Sequence changes in a nanobody designed against a RatA family toxin

The target was a bacterial RatA family toxin of a type II toxin-antitoxin system, or possibly one domain of it.

Target sequence: MPVKKITKIFNYSKKDLIELVLKIDDYKIFLPWCINSKILTCDKNKEDLKITADLEIGFKSFREVYTSKVFYDNKNSKIEVTSVSGNIKKLLNIWEFESIDKKSCNVNFFIDIELKNPIINIIFSKFFNYGFEKILNSFEQRARETIKY

Starting nanobody, numbered sequentially along the chain: QVQLQESGGGLVQAGGSLRLSCAASGRTFSSIGMGWFRQAPGKEREFVAAVFADGSITYYADSVKGRFTISRDNAKNTVFLQMNSLKPEDTAVYYCAGSSKNRISRYSEDYAYWGKGTQVTVSS

The predicted pose of the binder on its target:
């Protein structure tokens, strides 16, 4: 599957957007295809976070539960996401946050994902180009609903 | 080493409130994650809530989210559980738990220190 890179300006502070992305328990409320989401463990070292979470995704007749490992690098304003699920061959998702001013932030989104099932990979690749843009738009809508200035 | 003692349990009518306290002894209280678990008769111990050492992040079981609030006062070496809108299903022995580091977890095996528990009974 091809690598996807998206750059998007959000009219919210870097701090508020990072907190929004790290609220994985809330993903089931607003993300497309997210059936369930649950934080399992969270370790804090200084301002860095290591999170383990279970995610259940579904699309039409397909359902997958996978465990996500999330590392928040406070110094670099970066969130790295990997998977330890048996059905995902490779997952690397990177979020980078760059303040423009106090209430706006440039977000760089990178995703490299490969599933073990070749039939599911073919189906998934047909929606790949639009699926992750829809996910980012859903984060923006969630921000509009929950972050108030 | 940390020793934990819960208090504040009791009998309350459904819809009522209780506040649990957990007094801690030991030098490491302010550097470790803290949590609350509960166990109803005949059931496994289940996660209720957890809070980081500095109080900055809290996490709740879905069954109590919006009704219970965990907090801590590091100056007094105390962690609290404010329980509002209590239901008969909340009836259990409530245990305070401490991690060996600044970690919060849904898993009871990740916690090194445990109190003896306090009974909460919610009548209909």
């Amino acid at each position: 599957m091809p690598v996807k890179k998206i750059t998007k300006i959000f009219n919210y502070s870097k701090k508020d957007l990072i907190e929004l992305v790290l609220k994985i328990d809330d993903y089931k409320i607003f993300l497309p295809w997210c059936i369930n989401s649950k934080i399992l463990t969270c370790d804090k070292n200084k301002e860095d976070l290591k999170i383990t979470a279970d995610l259940e995704i579904g699309f039409k007749s397909f359902r997958e539960v996978y465990t996500s490992k999330v590392f928040y690098d406070n110094k670099n304003s970066k969130i790295e996401v990997t998977s330890v699920s048996g059905n995902i061959k490779k997952l690397l998702n990177i979020w980078e946050f760059e303040s423009i001013d106090k209430k706006s932030c440039n977000v760089n989104f990178f995703i490299d994902i490969e599933l073990k099932n070749p039939i599911i990979n073919i189906i998934f690749s047909k929606f790949f180009n639009y699926g992750f843009e829809k996910i980012l738009n859903s984060f923006e809508q969630r921000a509009r609903e929950t972050i108030k200035y | 080493q940390v020793q934990l003692q819960e208090s504040g349990g009791g009998l309350v009518q459904a819809g009522g409130s209780l506040r649990l306290s957990c007094a801690a002894s030991g030098r490491t209280f302010s550097s470790i994650g803290m949590g609350w678990f509960r166990q109803a008769p005949g059931k496994e111990r289940e996660f209720v809530a957890a809070v980081f050492a500095d109080g900055s992040i809290t996490y709740y079981a879905d069954s109590v989210k919006g009704r219970f609030t965990i907090s801590r006062d590091n100056a007094k070496n105390t962690v609290f559980l404010q329980m509002n809108s209590l239901k008969p299903e909340d009836t259990a022995v409530y245990y305070c738990a401490g991690s060996s580091k600044n970690r919060i977890s849904r898993y009871s095996e990740d916690y090194a220190y445990w109190g003896k528990g306090t009974q909460v009974t919610v009548s209909s």

All structures and binding effects were computed rather than measured.

The first mutant carried S56→R in CDR2, where the serine had hydrogen-bonded to target K44. Introduced into the starting binder, the change was predicted to be neutral for binding. R56 only grazed target E47, and binder I57 lost its contact with target L49. Neither lost contact seemed essential, and the starting design remained the incumbent.

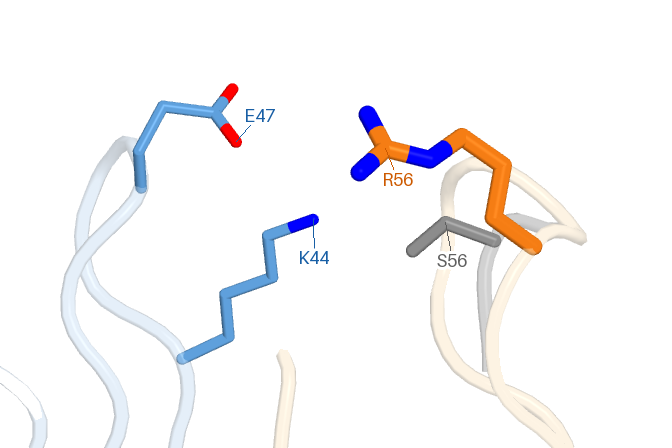
S56→R near target K44 and E47, with the old side chain in gray, the new one in orange and target residues in blue. Each close-up shows one of several predicted models, with close polar atoms joined by dashes; the discussion ignores those that don't recur across predictions.

I57→T, also in CDR2, replaced the isoleucine that rested against target L49. The computed verdict was a gain, and this mutant became the incumbent. T57 made no steady contact with the target, so the contacts did not explain the improvement.

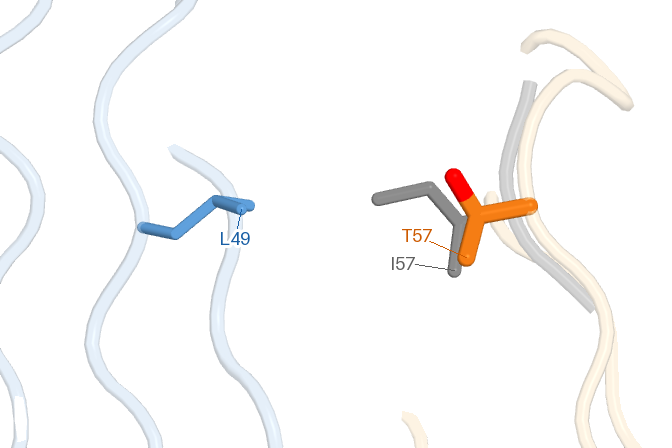
I57→T beside target L49.

Y59→W + R103→K altered a CDR2 tyrosine lying against target I39 and a CDR3 arginine that touched target T41 and formed a salt bridge with D43. The complex was expected to be about as stable as before, and the pair was not kept. W59 spread across target I39 to C42, while K103 still touched T41 and D43 but lacked the salt bridge. Broader aromatic packing may have offset that loss, although the changes were not tested separately.

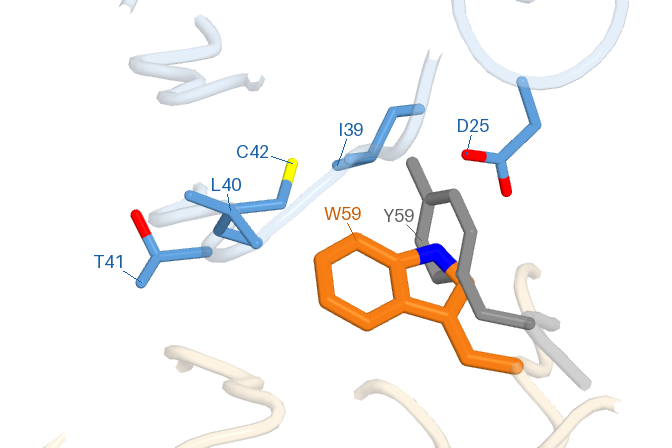
Y59→W with target D25, I39, L40, T41 and C42.

S105→H + Y107→V changed two CDR3 residues facing target L40 and T41, which the serine had brushed and the tyrosine had packed against. Together they were a large predicted setback. H105 pressed against T41, but V107 had no steady target contact. Loss of the ring or added bulk at 105 could each have contributed.

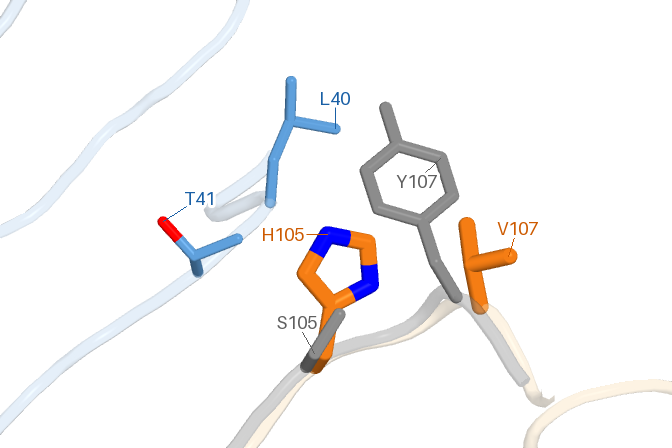
S105→H + Y107→V facing target L40 and T41.

I104→M + Y107→F replaced that same tyrosine and a CDR3 isoleucine that both packed against target C42 and shared a backbone hydrogen bond with it. The model returned a gain, and the double mutant became the incumbent. M104 kept the backbone bond without the packing, F107 still covered L40 and T41, and binder Y59 now reached C42. The tyrosine hydroxyl appeared dispensable, but neither change could be credited alone.

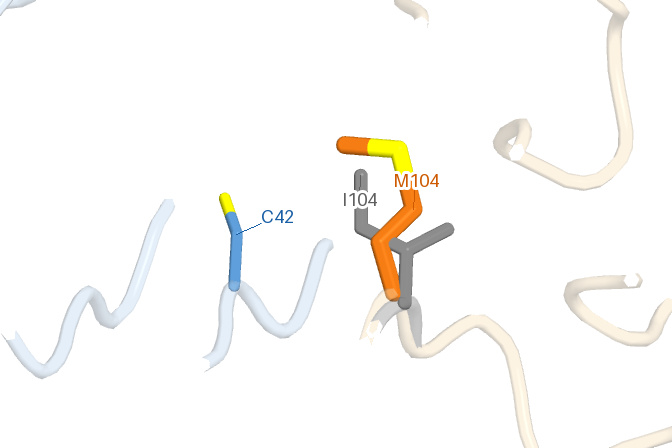
I104→M at target C42.

R103→H removed the arginine that lay against target T41 and paired with D43. With this change, the complex was predicted to be less stable. H103 touched both residues but offered D43 a hydrogen bond in place of the salt bridge. A largely uncharged histidine probably suited this acidic site less well than arginine or lysine.

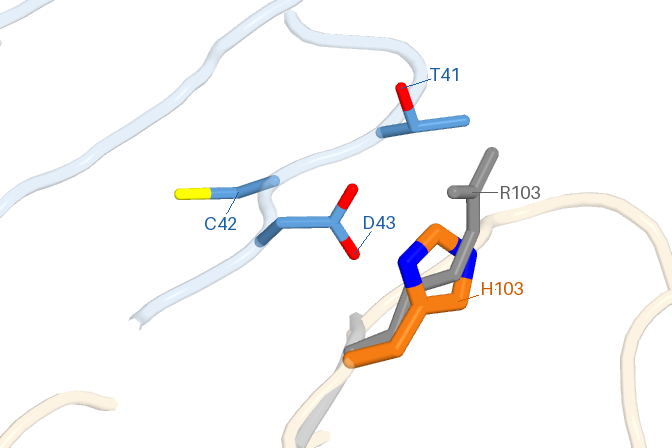
R103→H with target T41, C42 and D43.

R106→E reversed a charge in CDR3. The arginine had formed a salt bridge with target D25, packed against K38 and L40, and hydrogen-bonded to the backbone of I39 and L40. The change was a severe setback for modelled binding. E106 kept the backbone bond to L40 and gained a salt bridge with K38, but lost the other interactions with D25, I39 and L40. One new ion pair apparently could not replace the reach and hydrogen-bond donors of arginine.

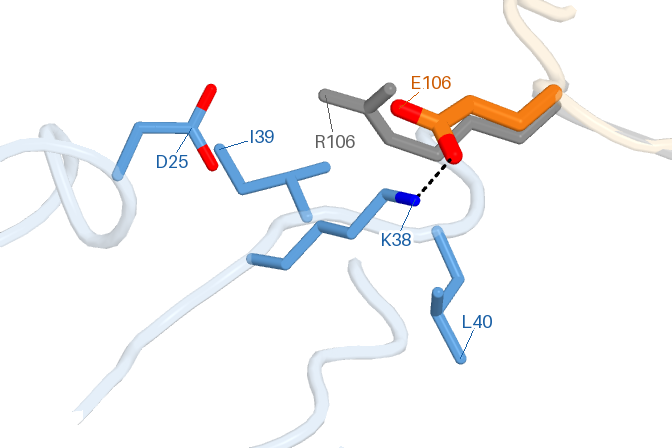
R106→E among target D25, K38, I39 and L40.

S105→Q enlarged the serine that skimmed target L40 and T41. The predicted result was a heavy loss. Q105 packed against T41, as did binder M104, while F107 lost its contact there. The longer side chain may have crowded the loop, and a regained hydrogen bond from binder S56 to target K44 did not compensate.

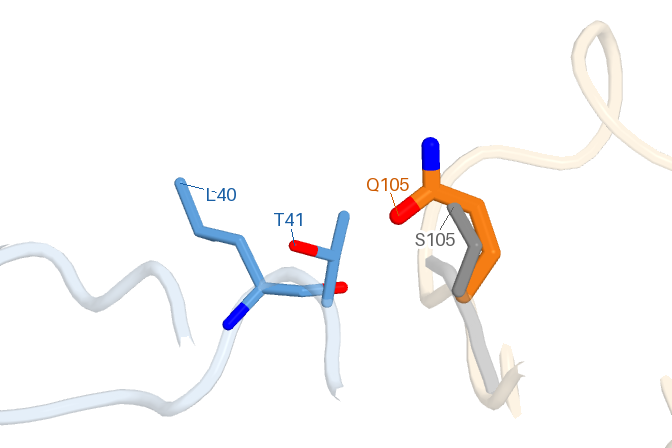
S105→Q beside target L40 and T41.

K101→H replaced a CDR3 lysine that, in the incumbent, formed a salt bridge with target D43. The complex was expected to be far less stable. H101 made no steady contact and the binder shifted on the target, separating Y59 from target C42 and R106 from target D25. The positive charge had probably helped to position the loop.

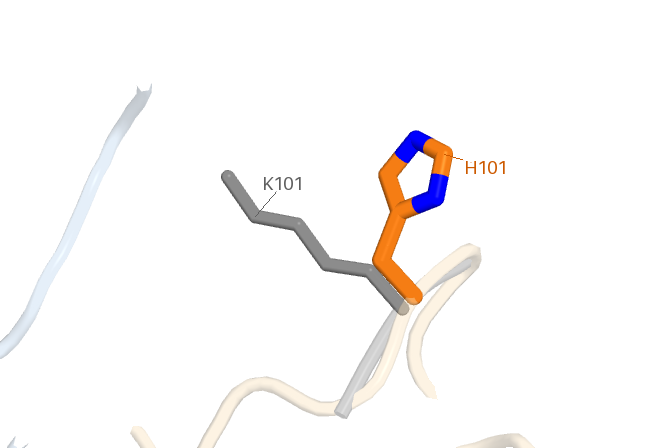
K101→H, with the earlier binder overlaid on the new pose and no target residue near enough to be drawn.

K101→R exchanged the same partner of target D43 for arginine. This change was neutral for predicted binding and was not carried forward. R101 preserved the salt bridge, which suggested that the charge mattered more than which basic residue supplied it.

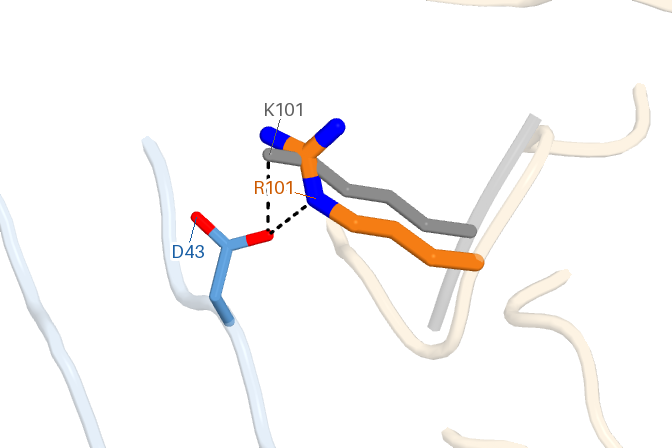
K101→R with target D43.

N102→L altered a CDR3 asparagine whose backbone hydrogen-bonded to that of target K44. The computed verdict was a large loss. The mutant could not be placed reliably on the target, so no new contacts could be assigned. Asparagine readily adopts turn conformations and may have supported a loop shape that leucine did not.

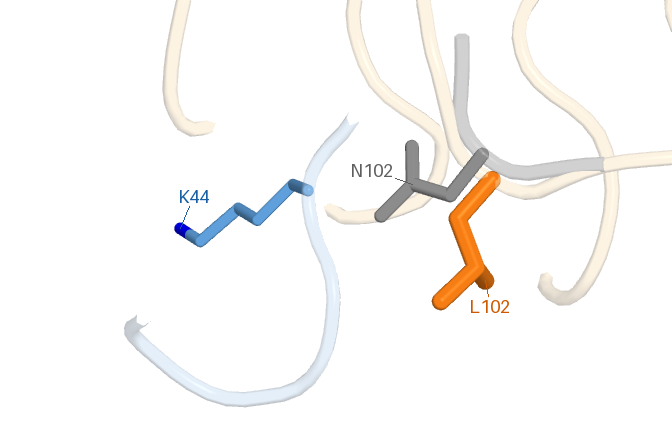
N102→L near target K44, with the mutant overlaid on the earlier design's pose.

S105→G + F107→Y removed the small side chain near target L40 and T41 and restored the hydroxyl to the ring covering them. The modelled complex was much less stable. G105 remained at the margin of the contact, Y107 touched only L40, and binder R103 also left T41. Glycine flexibility, the hydroxyl or both may have loosened the fit around that threonine.

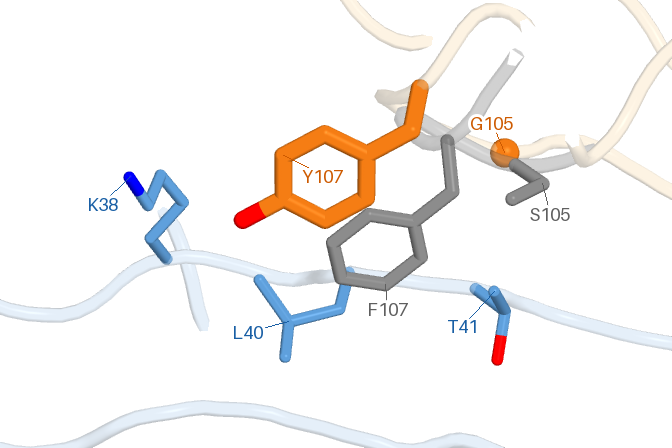
S105→G + F107→Y with target K38, L40 and T41.

N102→F put an aromatic ring at the position whose backbone paired with target K44. It was predicted to be a major setback. F102 packed against K44 without the backbone bond, while binder K101 lost its salt bridge with target D43 and R103 lost contact with T41. As with leucine, a hydrophobic side chain seemed to disturb the loop.

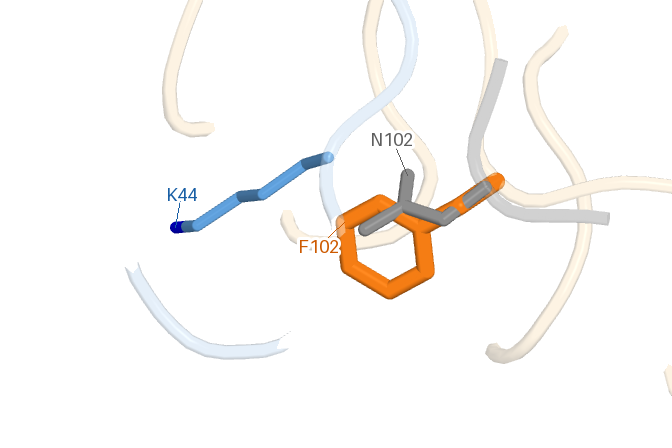
N102→F at target K44.

S105→T added a methyl group to the serine bordering target L40 and T41. The prediction was a loss, though milder than with glutamine. T105 packed against T41, as histidine and glutamine had. Even modest extra bulk therefore appeared unwelcome here.

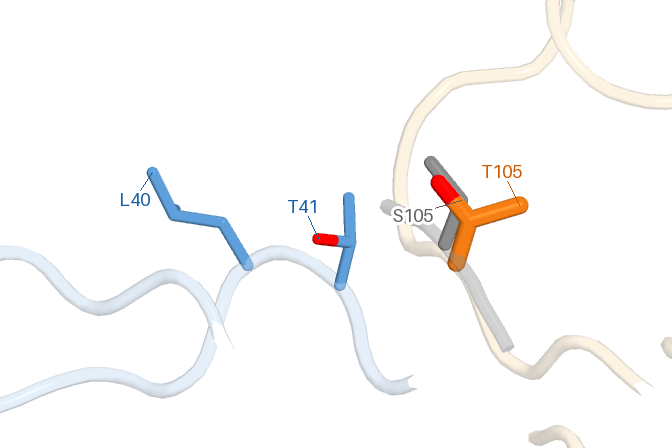
S105→T next to target L40 and T41.

F52→M replaced a CDR2 ring that lay against target C42, K44 and L49. The complex was expected to be more stable, and this mutant became the incumbent. M52 touched only C42, and binder R106 lost its salt bridge with target D25, but M104 gained packing against L40 and T41. The slimmer, flexible side chain may have let CDR3 settle more closely on the target strand.

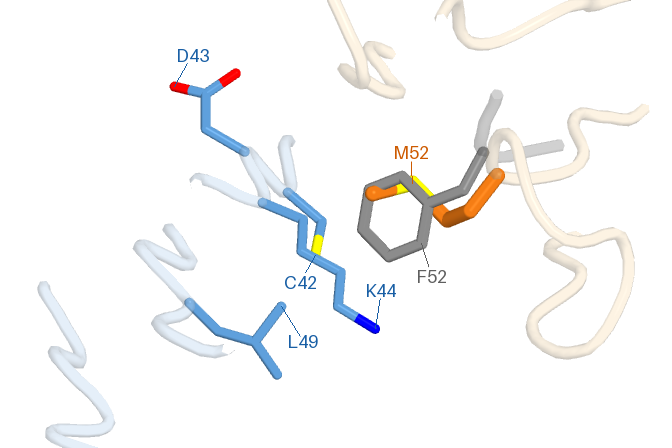
F52→M with target C42, D43, K44 and L49.

T57→I + N102→E reverted a threonine with no steady target contact and placed an acid at the position backbone-bonded to target K44. The pair was a setback for predicted binding. I57 returned to target L49, and E102 kept the backbone bond and packed against K44. Binder framework residues D62 and K65 formed salt bridges with target K28 and D26, but M104 moved from L40 and T41 to C42. Reversing the earlier favorable change at 57 could account for the result, leaving the effect of glutamate uncertain.

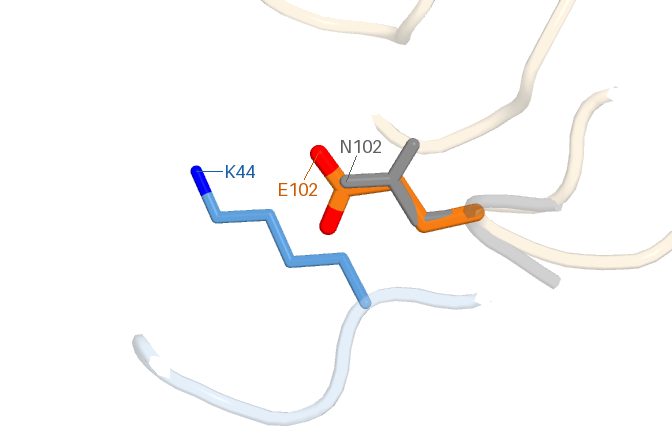
N102→E beside target K44.

Y59→A + N102→E combined the same change opposite target K44 with removal of the ring resting on target I39. The computed outcome was a large loss. A59 scarcely reached I39, E102 lost the backbone bond, and binder M104 again left L40 and T41 for C42. Loss of the aromatic support was a plausible contributor, but it could not be separated from the glutamate.

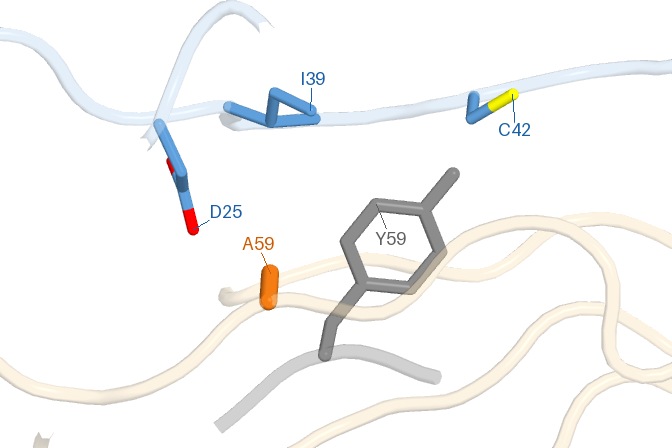
Y59→A with target D25, I39 and C42.

The best design carried F52→M + I57→T + I104→M + Y107→F. It was predicted to bind far better than the starting nanobody, with a confidently modelled interface.

Final nanobody: QVQLQESGGGLVQAGGSLRLSCAASGRTFSSIGMGWFRQAPGKEREFVAAVMADGSTTYYADSVKGRFTISRDNAKNTVFLQMNSLKPEDTAVYYCAGSSKNRMSRFSEDYAYWGKGTQVTVSS

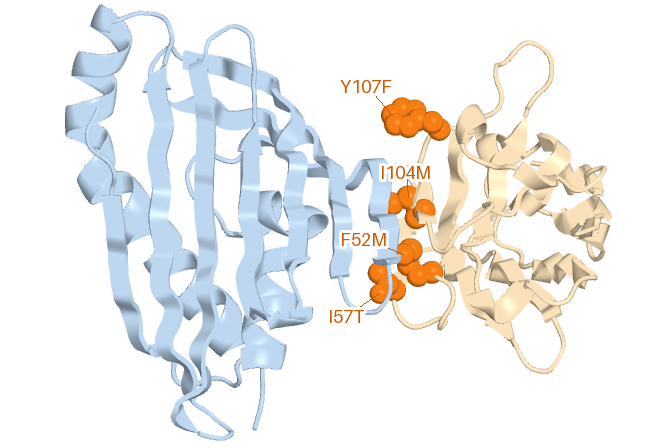
The final complex, with the target in pale blue, the binder in pale orange and side chains that differ from the start as orange spheres.

Overall, the predictions favored a CDR3 laid along the target strand from K38 to K44, with backbone hydrogen bonds from binder N102, M104 and R106 to target K44, C42 and L40. They favored arginine at 103 facing target D43, and lysine or arginine at 101, although the salt bridge from 101 was not among the final contacts. Arginine at 106 suited the stretch from target K38 to L40, where it also bonded to the backbone of I39. Nonpolar packing came from binder M104 and F107 over target L40 and T41, M52 on C42 and an aromatic residue at 59 on I39. Threonine was preferred to isoleucine at 57, and serine to anything tried at 105. The predictions disfavored histidine at 101 or 103, bulky hydrophobic residues at 102, glutamate at 106 and added bulk at 105. Removing the ring at 59 or 107 also appeared unfavorable, though each removal was tested only alongside another change.